# A nanobody against a STAS/SEC14 domain-containing protein

The target is a STAS/SEC14 domain-containing protein from Mesonia.

Target sequence: MKHQLYFGNFYFFDNFIVAEMHKGVFFDWKKATIVIELAEAFYGENSIPHYISNRKNKYFVNPADWTNFFQLGYKIKSYIVIHKTKSSLFNFKFEKMFFKGKTLQFYNLHNAVTWINSFELQE

Starting nanobody, numbered sequentially along the chain: EVQLVESGGGLVQPGGSLTLSCAASGFTFSDYAMAWYRQAPGKKRELVAYILRRGSARYMKSVKGRFTISRDNAKNSVYLQMNSLRAEDTAVYYCAAWSLLSDDEYWGQGTLVTVSS

Structure prediction before any mutation:
């Protein structure tokens, strides 16, 4: 399922979300609540997806917003970044300081999905 | 003109209860997520609770189990029931609103809650 939002495109699959932000977006807590609302409608409260940030464009986050995410009781199975440049990887390093859980990085979406499929078979 | 007007703040003893109200006008209330934030002296404004358009509510860990957010779309109002109040709950409480369609967000002027013996 695809959602075109004013700040990016979001694709919802059975076990994972792919997020593609528009160039120059500041992804703040309010934008995050929009994505959370769509995820709750798609997965319900009993299914916890992986989240793939497919960083085709440079965008900005407040890493401290991860604190709100976890304090509100939200969960994701893993936080995965697809990057093609060192600048996109550099932003991810700041987010890791606040993220509670498994984080991974890949060069392309195929490898990330392959890893998710292998992870889900072990569950 | 968009307005959010909080009321119900005051002085209350530890362990007491208080209900905050926020009356909204100037926008289609049912299209907006609503939230309560608070700001204690010398601290950053922080999220307390929010409620989505369909009534799904979430709470920060510091207030979960003690506070309840609710909305009445017919009255264009959002409420915060605060129970088992503690000194650390002392703050100015702000009502906020944002939509799914744009970066627009709205804020009230705040209402002071003081929890003291």
């Amino acid at each position: 399922m695809k959602h075109q939002l004013y700040f990016g495109n979001f694709y919802f699959f059975d076990n994972f979300i792919v997020a593609e932000m528009h160039k120059g977006v500041f992804f703040d807590w309010k934008k995050a609540t929009i994505v959370i609302e769509l995820a709750e409608a798609f997965y319900g409260e009993n299914s916890i997806p992986h989240y793939i940030s497919n960083r085709k464009n440079k965008y900005f986050v407040n890493p401290a917003d991860w604190t709100n995410f976890f304090q509100l009781g939200y969960k994701i199975k893993s936080y995965i970044v697809i990057h093609k440049t060192k600048s996109s990887l550099f932003n991810f390093k700041f987010e890791k300081m606040f993220f509670k859980g498994k984080t991974l990085q890949f060069y392309n979406l195929h490898n990330a999905v392959t890893w998710i499929n292998s992870f889900e078979l072990q569950e | 003109e968009v307005q959010l007007v909080e009321s119900g703040g005051g002085l209350v003893q530890p362990g007491g209860s208080l209900t905050l109200s926020c009356a909204a006008s100037g926008f289609t209330f049912s299209d907006y997520a609503m939230a309560w934030y608070r700001q204690a002296p010398g601290k950053k404004r922080e999220l307390v609770a929010y409620i989505l358009r369909r009534g799904s509510a979430r709470y920060m860990k510091s207030v979960k189990g003690r506070f309840t957010i609710s909305r009445d779309n017919a009255k264009n109002s959002v409420y915060l029931q605060m129970n088992s109040l503690r000194a650390e709950d002392t703050a100015v409480y702000y009502c906020a609103a944002w939509s799914l369609l744009s970066d627009d967000e709205y804020w009230g002027q705040g209402t002071l809650v003081t929890v003291s013996s």

All structures and binding effects described here are predicted by computation, not measured in a laboratory.

## The CDR2 and CDR3 contacts

The first candidate, Arg53→Leu/Trp98→Glu, falls far behind the starting nanobody in the prediction. Originally, Arg53 in CDR2 forms a salt bridge with target Glu37, while Trp98 in CDR3 rests against target Lys30 and Thr33 and hydrogen-bonds to the latter. The variant yields no reliable bound structure. Losing either the charge pair or the aromatic surface could be responsible, and the starting design remains the parent sequence.

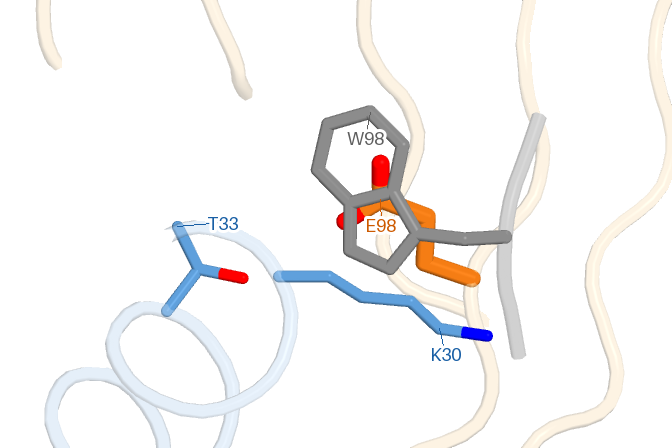
Trp98→Glu beside target Lys30 and Thr33, with the old side chain gray, the new one orange and target residues blue. Throughout, dashed lines are the polar contacts of just the one model drawn; the description keeps to bonds found in a majority of the models.

Asp103→Ile underperforms the parent sequence in silico. This CDR3 aspartate hydrogen-bonds to target Tyr6 and pairs with target Lys31. Isoleucine can do neither, a plausible handicap, although its own placement is uncertain.

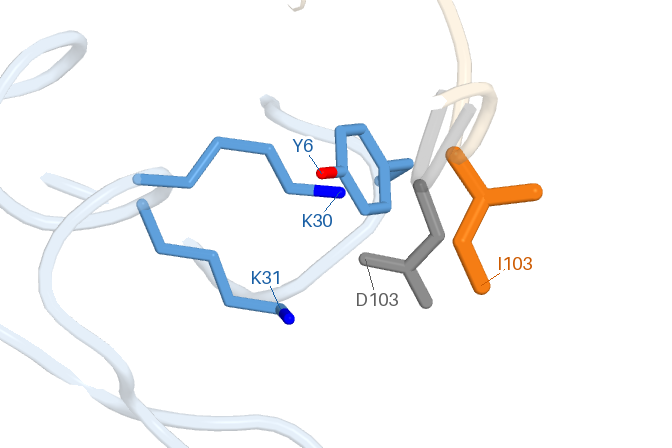
Asp103→Ile near target Tyr6, Lys30 and Lys31.

With Leu52→Ile/Arg58→Asn, the modelled interaction gets weaker. In the parent's CDR2, Leu52 lies against target Glu37, and Arg58 engages the target through a salt bridge to Glu40, a hydrogen bond to the Leu72 backbone and packing against Tyr74. Asparagine lacks arginine's reach and charge, but no dependable complex emerges, and the two effects cannot be separated.

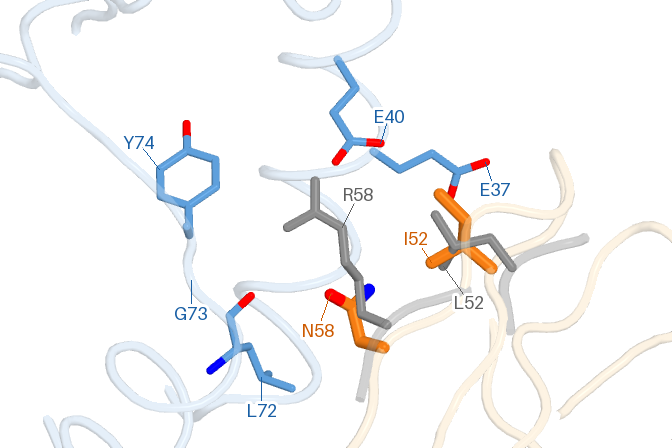
Leu52→Ile/Arg58→Asn with target Glu37, Glu40, Leu72 and Tyr74.

Asp103→Tyr is expected to give a weaker binder than the parent sequence. Its docking is unresolved, but a bulky, neutral ring may be a poor replacement for a small carboxylate beside target Tyr6 and Lys31.

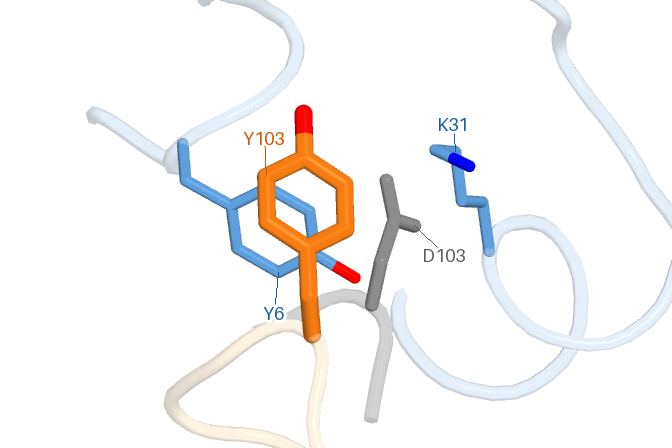
Asp103→Tyr beside target Tyr6 and Lys31.

Leu100→Thr comes out ahead in the prediction and is carried forward. Both CDR3 side chains touch target Ile34. Elsewhere, binder Arg53 gains packing against target Glu37, while framework Leu47 loses contact with target Leu72. The smaller threonine may let the loops settle better along the target helix, though its own contacts do not explain the gain.

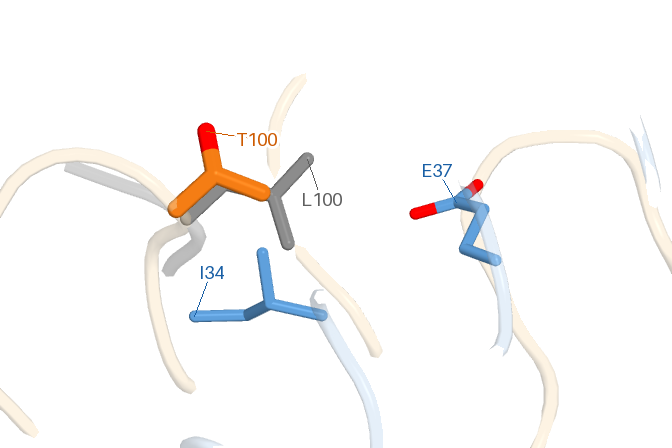
Leu100→Thr with target Ile34 and Glu37.

## Around target Glu40 and Tyr6

Arg58→Lys leaves the modelled interaction essentially unchanged and is not retained. Lysine still lies against target Leu72 and Tyr74 but gives up the salt bridge and backbone hydrogen bond. Meanwhile, binder Leu47 gains contact with target Trp29 and Leu72. A long, positive side chain appears sufficient here, perhaps helped by that extra packing.

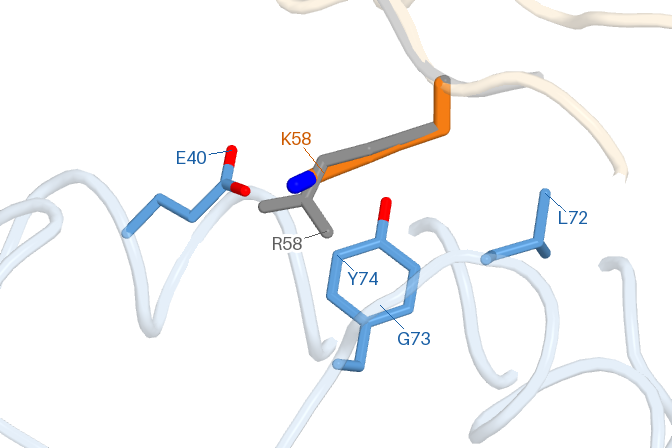
Arg58→Lys among target Glu40, Leu72 and Tyr74.

The pair Arg54→Asn/Asp103→Gly comes out behind the parent sequence in the prediction. Arg54 in CDR2 only grazes target Glu37 and Ala41, and asparagine is similarly peripheral. Glycine abandons the aspartate's bonds to target Tyr6 and Lys31. The backbone hydrogen bond from binder Ser102 to target Tyr6 also disappears, as does the packing of binder Arg53 against target Glu37. These losses point toward position 103 without isolating it.

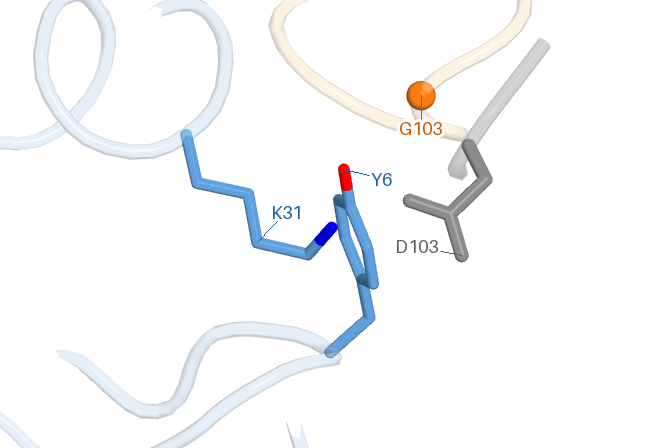
Asp103→Gly near target Tyr6 and Lys31.

For Leu52→Tyr/Arg58→Trp, the modelled interaction gets much weaker, and no trustworthy binding geometry is found. Two large rings replace residues that met target Glu37, Glu40, Leu72 and Tyr74. Crowding and the loss of positive charge beside an acidic patch are both possible causes.

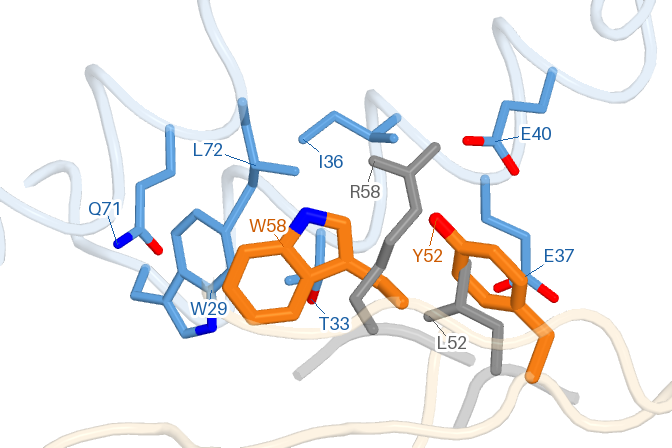
Leu52→Tyr/Arg58→Trp with target Trp29, Glu37, Glu40 and Leu72.

Ser102→Pro finishes about level with the parent sequence in silico, so serine stays. Proline trades the backbone hydrogen bond to target Tyr6 for packing against it, and binder Asp103 loses its bonds to target Tyr6 and Lys31. New framework contacts, Leu47 with target Leu72 and Met60 with target Asn68, may compensate. The aspartate's value therefore seems to go beyond those particular bonds, perhaps lying in its negative charge near the target's lysines.

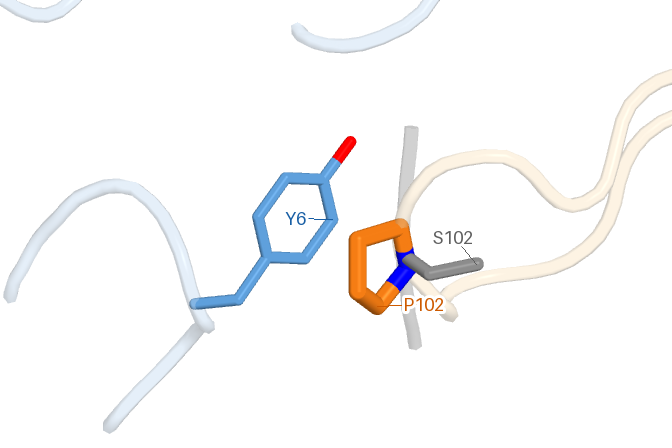
Ser102→Pro beside target Tyr6.

The candidate Leu101→Phe/Asp103→Met underperforms by a wide margin in silico. Leu101 in CDR3 merely brushes target Tyr6, whereas Asp103 bonds to it and to target Lys31. The variant cannot be placed reliably. Its decline fits the other replacements of the aspartate, though phenylalanine may add a penalty of its own.

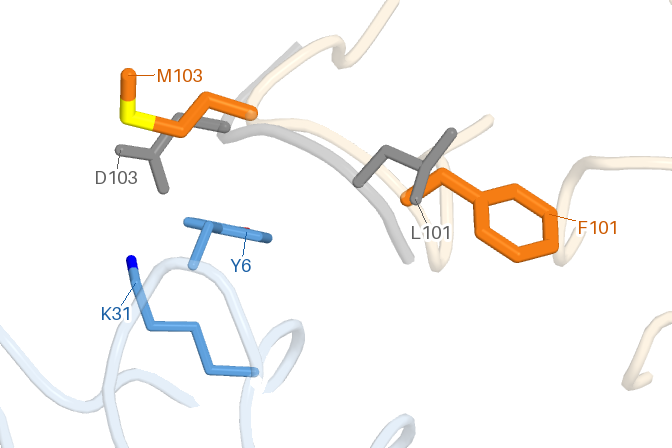
Leu101→Phe/Asp103→Met near target Tyr6 and Lys31.

A nanobody carrying Arg58→Ile is expected to be a weaker binder than the parent sequence. Of arginine's contacts, isoleucine keeps only the packing against target Leu72. Binder Tyr50 also parts from target Tyr74, and binder Met60 from target Gln71. Added packing by framework Tyr37 and Leu47 around target Trp29 apparently cannot make up the difference. The contrast with lysine suggests that length, positive charge or both matter here.

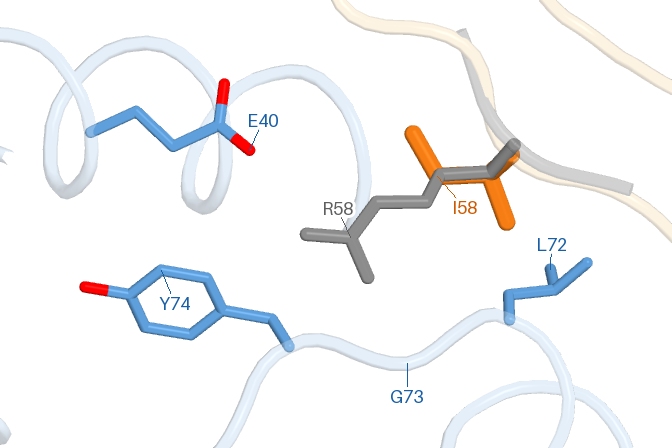
Arg58→Ile among target Glu40, Leu72 and Tyr74.

## The helix face at target Thr33 and Glu37, and its margins

Leu52→Ala outperforms the parent sequence in silico and joins Thr100 in the design. Where leucine pressed against target Glu37, alanine hardly reaches it. Binder Leu47 now meets target Trp29, Asn68 and Leu72, although binder Tyr50 loses its contacts with target Leu72 and Tyr74. Removing hydrophobic bulk beside a charged residue may be the benefit, as may the shift in framework packing.

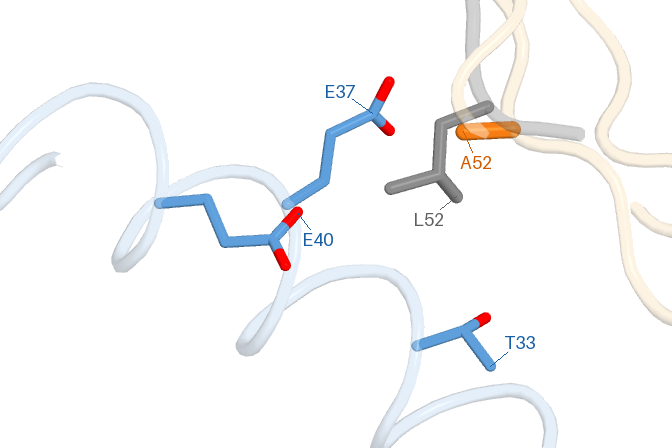
Leu52→Ala with target Thr33, Glu37 and Glu40.

The prediction scarcely moves with Leu101→Ile, and leucine is kept. Each isomer makes only glancing contact with target Tyr6, so there is probably little for the altered branching to affect.

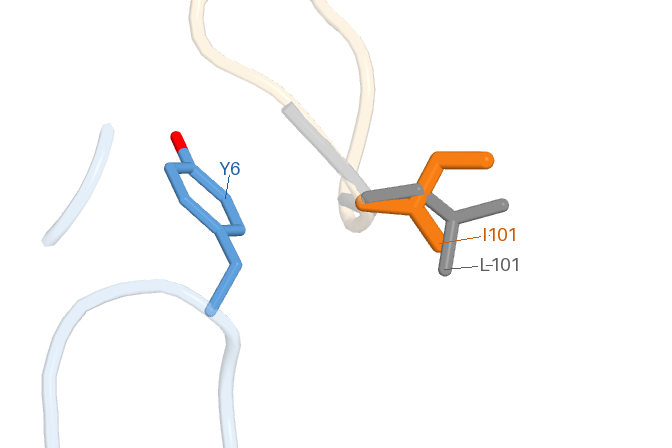
Leu101→Ile beside target Tyr6.

With Ala33→Ile/Ala52→Asn, the modelled interaction gets stronger, and both substitutions enter the parent sequence. Ala33 in CDR1 has no consistent partner, whereas isoleucine reaches target Thr33 and Ile34. Asn52 restores packing against target Glu37, now with a polar side chain. Binder Tyr50 recovers its contacts with target Leu72 and Tyr74, hydrogen bond included, while binder Leu47 leaves target Asn68. The pair seems to cover the helix more fully, but neither substitution can take sole credit.

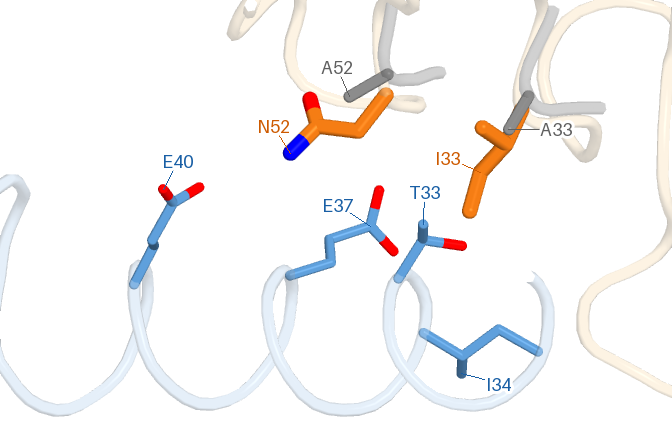
Ala33→Ile/Ala52→Asn with target Thr33, Ile34, Glu37 and Glu40.

Asn52→Glu comes out behind this new parent in the prediction. Glutamate still touches target Glu37, but brings a negative charge close to both it and target Glu40, making repulsion the likely cause. Packing is also lost between binder Tyr50 and target Trp29, and between binder Arg58 and target Leu72.

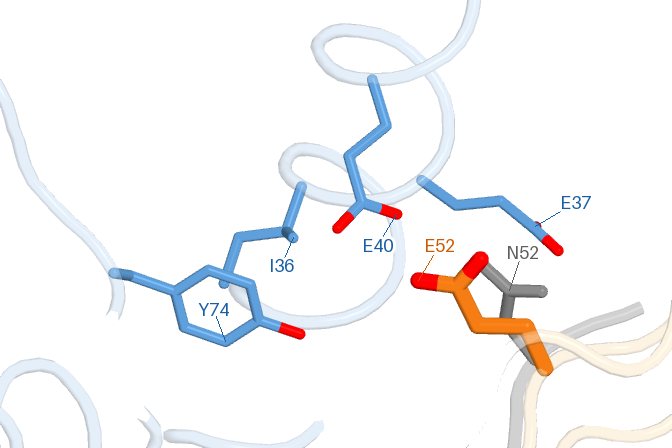
Asn52→Glu near target Ile36, Glu37, Glu40 and Tyr74.

Ile33→Asn is expected to bind about as well as the parent sequence, which keeps isoleucine. A hydrogen bond to target Thr33 replaces the packing against target Thr33 and Ile34. Target Glu37 also loses its packing with binder Asn52 and a hydrogen bond to the backbone of binder Arg53. Polar and nonpolar contacts appear to serve comparably at position 33.

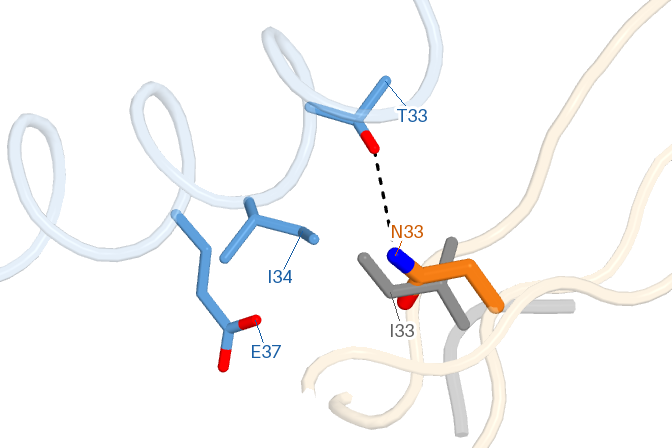
Ile33→Asn beside target Thr33, Ile34 and Glu37.

## The whole interface

The best design of the series carries Ala33→Ile/Leu52→Asn/Leu100→Thr and is expected to be a much stronger binder than the starting nanobody. Its complex is predicted with confidence.

Final sequence: EVQLVESGGGLVQPGGSLTLSCAASGFTFSDYIMAWYRQAPGKKRELVAYINRRGSARYMKSVKGRFTISRDNAKNSVYLQMNSLRAEDTAVYYCAAWSTLSDDEYWGQGTLVTVSS

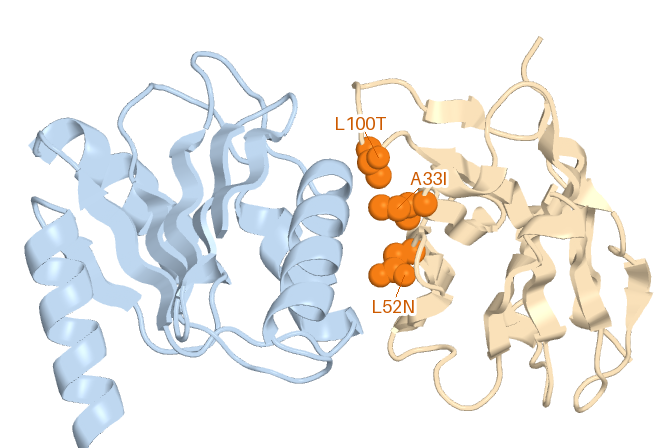
The final complex, with the target pale blue, the binder pale orange and side chains that differ from the start as orange spheres.

The predictions favor a binder whose charges complement the target's. Binder Arg53 and Arg58 face target Glu37 and Glu40, while binder Asp103 and Glu105 face target Lys31 and Lys30. Aromatic and hydrophobic contacts complete the surface: binder Trp98 against target Lys30 and Thr33, and binder Tyr50, Leu47 and Met60 around target Leu72. Apart from positions 58 and 103, these roles rest mainly on modelled contacts.

The favored side chains are isoleucine or asparagine at binder position 33, a small or neutral polar residue at 52, arginine or lysine at 58, threonine over leucine at 100, and aspartate at 103. Isoleucine at 101 and proline at 102 are tolerated without gain. The predictions argue against an acid at 52, a shorter uncharged residue at 58, large rings at both positions together, replacing Arg53 and Trp98 at once, and removing the charge at 103.